Student: The site on this target looks awkward. Greasy leucines, methionines and phenylalanines sit beside charged lysines, aspartates, glutamates and an arginine, and a glycine-rich stretch leaves backbone exposed. A binder has to cover oil without burying charge unpaired. The target is PezA, a bacterial antitoxin, and the binder is a nanobody. Both are numbered sequentially along the chains shown here.

Target, PezA: MNERLKQLRKELNMKQGDFATALSISQGHLSDIENNRKEVSDRVISICSLKFNVNEEWLRTGNGEMFNPMSEDEELDLYVGRISGGADEFKKNLIKTLCKLSEDEWDVLKKIISEMK
Starting nanobody: QVQLVESGGGLVQTGGSLRLSCAASGRSISRYDMGWFRQAPGKEREFVSSIWALKGTTFYANSVKGRFTISRDNAKNTVYLQMNSLKAEDTAVYYCAAKYRSPVPAFSDSKYTYWGQGTQVTVSS

Predicted structure:
């Protein structure tokens, strides 16, 4: 668990002092945790989940991904937003074209995609 | 496609206060992670504060916690940094930065895509 907390800080590119501040503990306390002199408390685990979207199961056991997944709607919004806000005119034009398709045109596209393996 | 313009910098005495504004245009900031960074002469640009759009959570560098408050006004498309109890060490050029929202908050300047021109804050004793 202690190593995974340090790994999280490294993944976030946070200085030890800034990470301790976000966890509402002293930098000395965090240093003790990262050097295996103190245990990670349940309070620290909860703050990680609330403030950083950390998967508590991953933090406790190493199982699963470091961060909780986004909802399907949030994920769709993210990917569409990255394309619409970016500079790739091909990708932007593709999305606009897809949004303009009729239901009949969508049915044809669905059939084509289902035949791709 | 996001343009950012900082304002509100200036000269202030130790213990004083300033409020920085970051006016955004082109896109609504509600879908962006917004941050403040600063760079003192001869130093690397450093993280000051951020708002993580997905959860609405705010973060602060240890050196400014309790003195600085980040906020946003979506109706004005503007992010603010309220700076209280200013110290000489707070003297720097302050930059507003934005990136499209993500499932992980960001604290490194390399993660941010859009940057303002910066505003000078000078704290004199």
């Amino acid at each position: 668990m202690n190593e995974r907390l340090k790994q999280l800080r490294k993944e976030l590119n946070m200085k030890q002092g800034d990470f301790a501040t976000a966890l509402s503990i002293s930098q000395g306390h965090l240093s003790d945790i990262e050097n295996n002199r103190k245990e990670v408390s349940d309070r620290v685990i909860s703050i990680c989940s609330l403030k950083f979207n950390v998967n508590e199961e991953w933090l406790r056991t190493g199982n699963g991904e470091m961060f909780n997944p986004m909802s399907e709607d949030e994920e769709l919004d993210l990917y569409v937003g990255r394309i619409s806000g970016g500079a790739d005119e091909f990708k932007k034009n593709l999305i606009k074209t897809l949004c303009k398709l009729s239901e009949d045109e969508w049915d044809v596209l669905k059939k084509i995609i289902s035949e791709m393996k | 496609q996001v343009q950012l313009v900082e304002s509100g910098g200036g000269l202030v005495q130790t213990g004083g206060s300033l409020r920085l504004s970051c006016a955004a245009s082109g896109r609504s900031i509600s879908r962006y992670d917004m941050g403040w960074f600063r760079q003192a002469p001869g130093k690397e640009r450093e993280f000051v504060s951020s708002i993580w759009a997905l959860k609405g959570t705010t973060f602060y560098a240890n050196s400014v916690k309790g003195r600085f408050t980040i906020s946003r006004d979506n109706a004005k498309n503007t992010v603010y940094l309220q700076m209280n109890s200013l110290k000489a060490e707070d003297t720097a050029v302050y930059y507003c930065a934005a990136k499209y929202r993500s499932p992980v908050p960001a604290f490194s300047d390399s993660k941010y895509t859009y940057w303002g021109q910066g505003t000078q804050v000078t704290v004199s004793s």

Tutor: One caution first: the structures are modelled, and every effect we discuss rests on an interface score from a structure prediction model, not on a measurement. In the starting model, the nanobody's Phe59, Pro105 and Phe107 cover the greasy part around the target's Leu12 and Phe52. Its Arg31, Tyr100 and Arg101 gather around the target's Asp77. The starting nanobody is our first working design.

Student: Let's begin with histidine in place of Tyr114, in CDR3. The tyrosine side chain hydrogen-bonds to the backbone of the target's Gly85. Is the mutant predicted to be a worse binder than the working design?

Tutor: No, it is predicted to bind about the same, so the working design stays. His114 hardly reaches Gly85, and the hydrogen bond is gone. Presumably that bond contributed little.

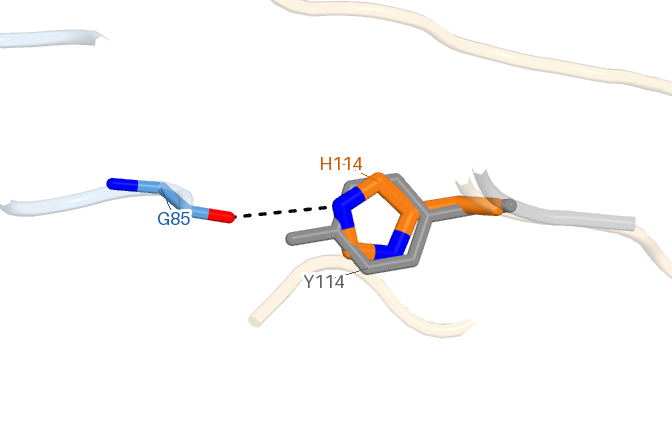
Histidine (orange) in place of the binder's Tyr114 (gray), with the target's Gly85 in blue. Dashes in these pictures mark polar contacts in a single prediction; the text counts only contacts that most of the models share.

Student: Next, a double mutant: serine in place of Arg31 in CDR1, and proline in place of Arg101 in CDR3. Both arginines form salt bridges with the target's Asp77. Does the pair make the binder less effective, as modelled?

Tutor: No, it is predicted to be equally effective, and the working design is unchanged. Ser31 has no steady contact with the target, while Pro101 rests against Leu78. Tyr100 loses its contacts with Leu78 and Gly81. Perhaps the new greasy contact offsets the lost charge pairs, but the two mutations can't be separated here.

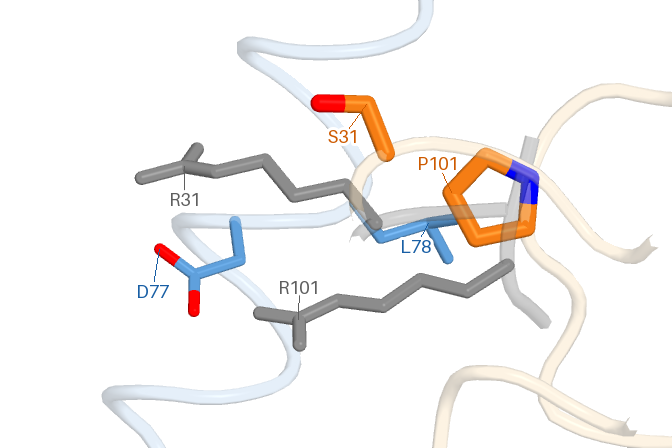
Proline in place of Arg101 and serine in place of Arg31 on the binder, with the target's Asp77 and Leu78.

Student: Now tyrosine in place of Pro105, the CDR3 proline nestled against the target's Leu12 and Phe52. Real talk, is that bad news for predicted binding?

Tutor: Yes, predicted binding suffers badly, and the mutant is dropped. The model can't place Tyr105 reliably, so there are no new contacts to interpret. A likely reason is size: tyrosine is much bulkier than proline.

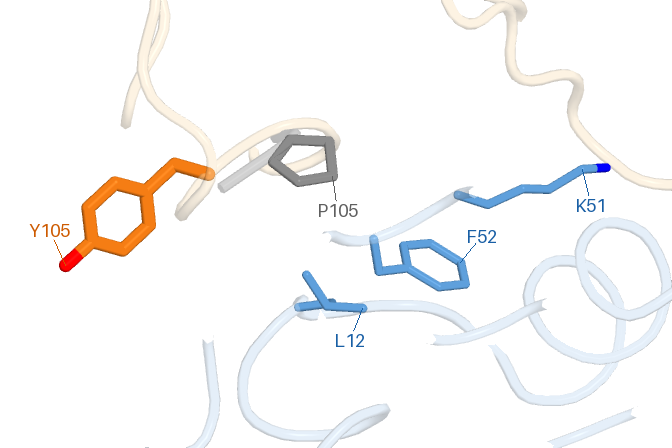
Tyrosine in place of the binder's Pro105, laid onto the earlier pose, with the target's Leu12, Lys51 and Phe52.

Student: Another double mutant: tyrosine in place of Phe107 and leucine in place of Tyr114. Phe107 packs against the target's Leu12, Met14 and Phe52, and Tyr114 bonds to Gly85's backbone. How does it fare against the working design?

Tutor: It is predicted to fare far worse, so we keep what we had. Neither new side chain is placed with confidence. Tyrosine would bring a polar hydroxyl into a greasy contact, which may hurt, but nothing here tells us how the blame divides between the two.

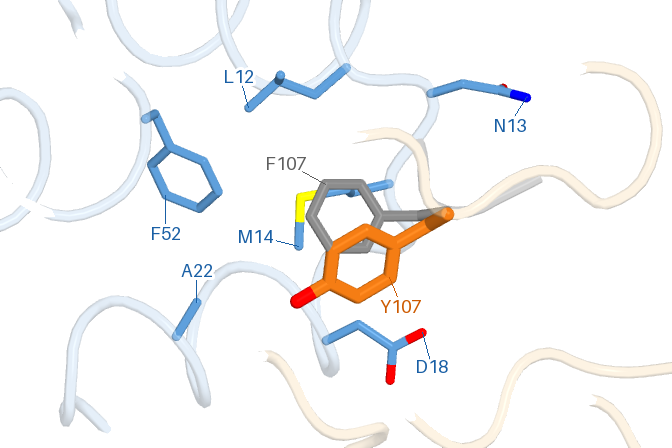
Tyrosine in place of the binder's Phe107, with the target's Leu12, Asn13, Met14, Asp18, Ala22 and Phe52.

Student: Then valine in place of Pro103, a CDR3 residue lying against the target's Met70 and Leu78. Does it improve predicted recognition?

Tutor: No, predicted recognition is unaffected, and the working design stands. Val103 keeps Met70, loses Leu78, and hydrogen-bonds to Asn53 through its own backbone. Valine is also small and greasy, which probably explains why the swap is tolerated.

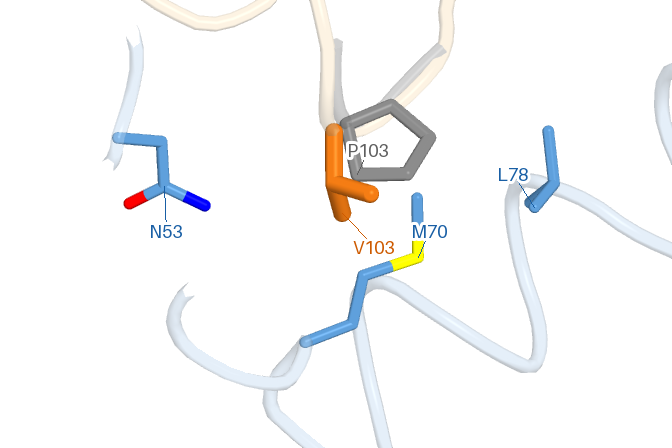
Valine in place of the binder's Pro103, with the target's Asn53, Met70 and Leu78.

Student: Here are two together: histidine in place of Arg101, which pairs with Asp77, and leucine in place of Ser108, which only just reaches the target's Asn13. Does this hurt the modelled binding?

Tutor: Yes, it hurts predicted binding severely, and the mutant is set aside. Neither replacement has a trustworthy position, so the contacts don't explain the drop, and the two mutations can't be told apart.

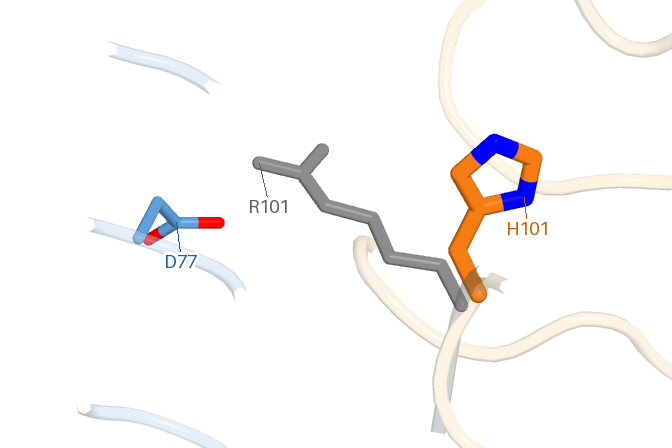
Histidine in place of the binder's Arg101, laid onto the earlier pose, with the target's Asp77.

Student: Back to Phe107, with its contacts to Leu12, Met14 and Phe52. This time leucine replaces it, alone. Is the mutant a worse binder than the working design, by prediction?

Tutor: Yes, it is predicted to bind worse, though the fall is smaller than for the double mutant at 107 and 114. The working design remains. Leu107 isn't confidently placed. Leucine is greasy but smaller and not aromatic, so the site may depend on the broad, flat ring.

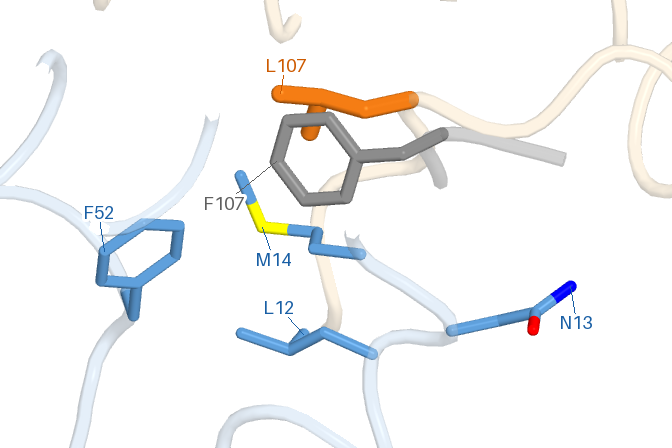
Leucine in place of the binder's Phe107, with the target's Leu12, Asn13, Met14 and Phe52.

Student: In CDR2, serine in place of Lys55, whose side chain lies against the target's Asn53. Does that make the binder less effective in the model?

Tutor: No, it is predicted to be equally effective, and nothing is carried forward. Ser55 makes no steady contact with the target, and Pro105 loses its touch on Leu12. The lysine's contact with Asn53 was probably worth little.

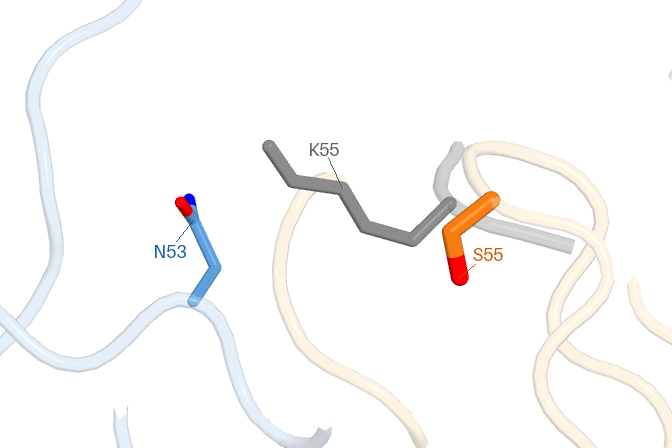
Serine in place of the binder's Lys55, with the target's Asn53.

Student: Another pair: aspartate in place of Phe59 in CDR2, and serine in place of Arg101. Phe59 packs on the target's Ala22, Lys51 and Phe52, and Arg101 holds Asp77. Is this bad news for predicted binding?

Tutor: Yes, predicted binding drops sharply, and the working design is kept. Neither new side chain is modelled with confidence. Aspartate is small and charged, a poor stand-in for an aromatic ring against Ala22 and Phe52. Still, this mutant alone can't say which mutation did the damage.

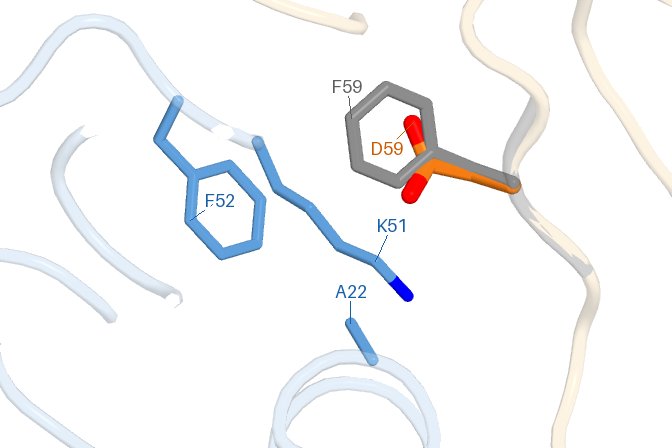
Aspartate in place of the binder's Phe59, laid onto the earlier pose, with the target's Ala22, Lys51 and Phe52.

Student: So take serine in place of Arg101 by itself, giving up that salt bridge with Asp77. How does it fare against the working design?

Tutor: It is predicted to fare better, and it becomes the new working design. Ser101 only grazes Leu78. Elsewhere, the binder's Arg27 now hydrogen-bonds to Gly85's backbone and Arg31 touches Gly81, while Tyr114 loses its bond to Gly85. Arg31 still pairs with Asp77, so the second arginine may have been redundant. This also suggests that aspartate at 59 caused the previous collapse.

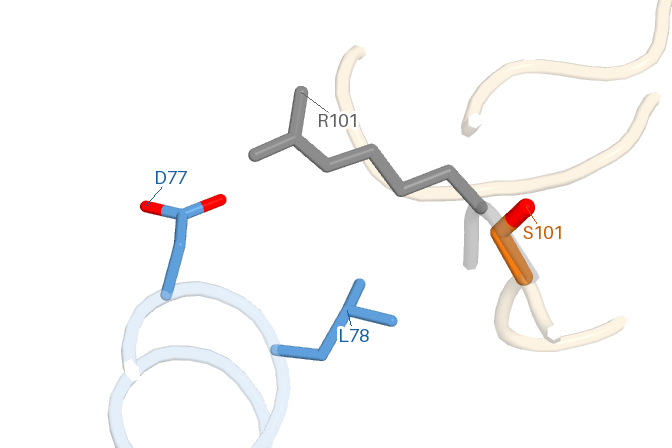
Serine in place of the binder's Arg101, with the target's Asp77 and Leu78.

Student: On that new background, phenylalanine in place of Leu54 in CDR2. The leucine packs against the target's Met70, Glu74 and Leu78. Does phenylalanine improve predicted recognition?

Tutor: No, predicted recognition worsens, so Leu54 stays. Phe54 keeps Met70 and Glu74 but loses Leu78, and the neighboring Lys55 loses its salt bridge with Glu74. The larger ring may simply fit less well here.

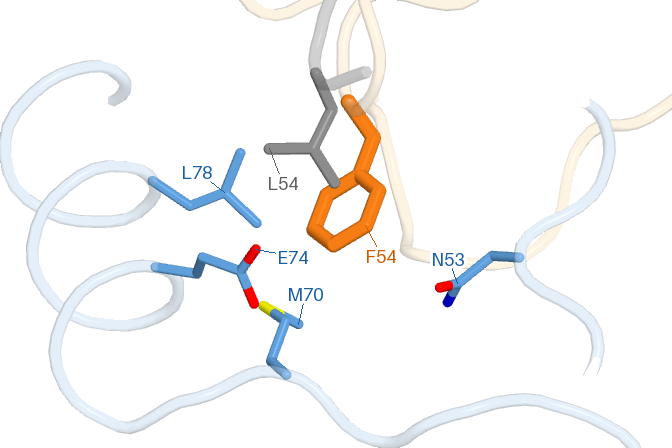
Phenylalanine in place of the binder's Leu54, with the target's Asn53, Met70, Glu74 and Leu78.

Student: What about leucine in place of Arg31? The arginine has a salt bridge with Asp77 and packs on Leu78 and Gly81. Does the change hurt the predicted binding?

Tutor: Yes, it hurts predicted binding severely, and Arg31 is retained. Leu31 touches only Gly81, and Tyr100 loses its contacts with Leu78. A greasy side chain probably suits the charged surroundings of Asp77 poorly. Losing the salt bridge may not be the whole story, since serine at 31 broke even earlier, alongside proline at 101.

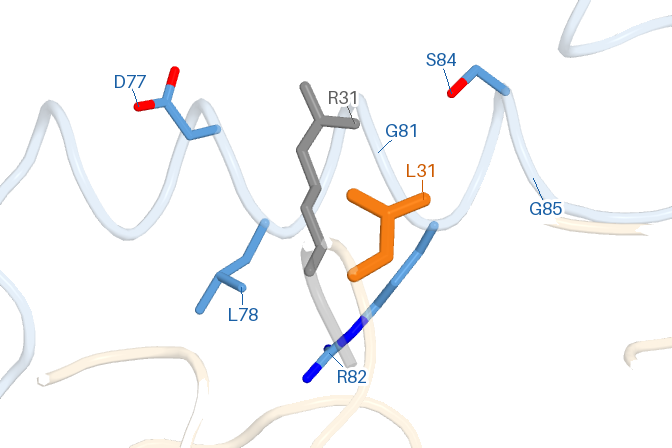
Leucine in place of the binder's Arg31, with the target's Asp77, Leu78, Gly81, Arg82, Ser84 and Gly85.

Student: Now phenylalanine in place of Tyr100, which removes just the hydroxyl. Tyr100 hydrogen-bonds to the backbone of Leu78 and Arg82, and packs on Leu78, Gly81 and Arg82. Is the mutant expected to be a worse binder?

Tutor: No, it is predicted to bind better, and it becomes the working design. Phe100 packs on Leu78, Tyr79 and Arg82, and the backbones of the binder's Ser28 and the target's Gly85 now hydrogen-bond. The ring seems to matter more than the hydroxyl, which may have cost more to bury than its bonds repaid.

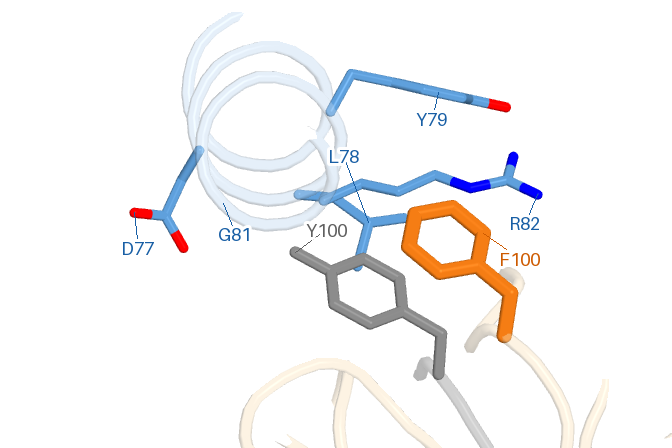
Phenylalanine in place of the binder's Tyr100, with the target's Asp77, Leu78, Tyr79, Gly81 and Arg82.

Student: Two in CDR1: leucine in place of Ile29, which has no steady contact with the target, and serine in place of Arg31, which pairs with Asp77 and packs on Leu78 and Gly81. Is the binder predicted to be less effective?

Tutor: No, it is predicted to be more effective, and both mutations are carried forward. Leu29 still doesn't touch the target, and Ser31 sits near Asp77 without a firm contact. Arg27 now packs on Gly85. These contacts don't explain the gain, and the pair must share the credit for now.

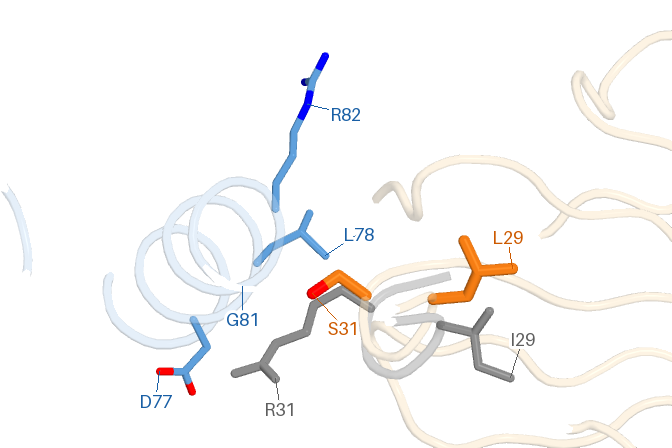
Serine in place of Arg31 and leucine in place of Ile29 on the binder, with the target's Asp77, Leu78, Gly81 and Arg82.

Student: Then restore the arginine alone: arginine in place of Ser31, keeping Leu29. The serine only skims Asp77, Leu78, Gly81 and Arg82. Is that bad news for predicted binding?

Tutor: It's neutral news: predicted binding is about the same, so the working design keeps Ser31. Arg31 regains its salt bridge with Asp77 and packs on Gly81, yet brings no predicted benefit. The cost of stripping water from the charges may cancel the gain. That hints that Leu29 drove the previous improvement, though indirectly, since it touches nothing on the target.

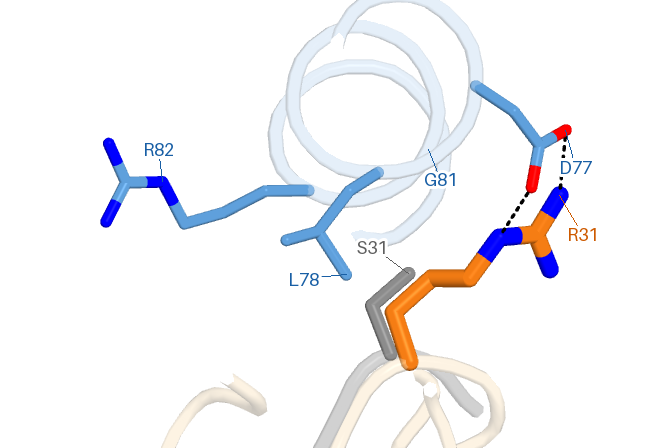
Arginine in place of the binder's Ser31, with the target's Asp77, Leu78, Gly81 and Arg82.

Student: So which design finishes best?

Tutor: The one with Leu29, Ser31, Phe100 and Ser101. It is predicted to be far better than the start, with a confidently modelled interface, though whether it really binds is unknown.

Final nanobody: QVQLVESGGGLVQTGGSLRLSCAASGRSLSSYDMGWFRQAPGKEREFVSSIWALKGTTFYANSVKGRFTISRDNAKNTVYLQMNSLKAEDTAVYYCAAKFSSPVPAFSDSKYTYWGQGTQVTVSS

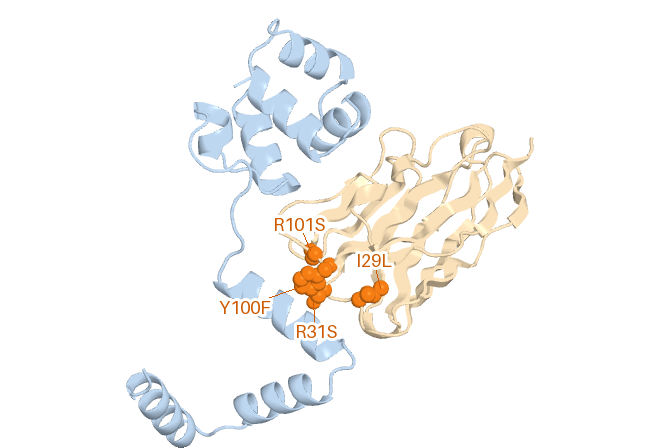
The whole final complex, with PezA in pale blue, the nanobody in pale orange, and the side chains that differ from the start as orange spheres.

Student: What does this target want from a binder, then?

Tutor: The predictions favor a greasy, well-shaped core. Position 107 needs phenylalanine against Leu12, Met14 and Phe52, as leucine does worse. Position 105 favors compact proline over tyrosine. Position 59 favors phenylalanine, and aspartate is the probable culprit in its failed pair. Leucine suits position 54 better than phenylalanine, and position 103 accepts proline or valine.

Student: And around Asp77?

Tutor: There the predictions favor an aromatic ring without a hydroxyl at 100, packed on Leu78, Tyr79 and Arg82, and a small serine at 101. Position 31 accepts serine or arginine once Leu29 is present, but leucine there, tried before that change, is strongly disfavored. So a salt bridge to Asp77 appears optional. Positions 55 and 114 tolerated the single changes tried, serine and histidine. The things to avoid are bulk at 105, charge at 59, a greasy side chain at 31, and the assumption that every added salt bridge or hydrogen bond pays for itself.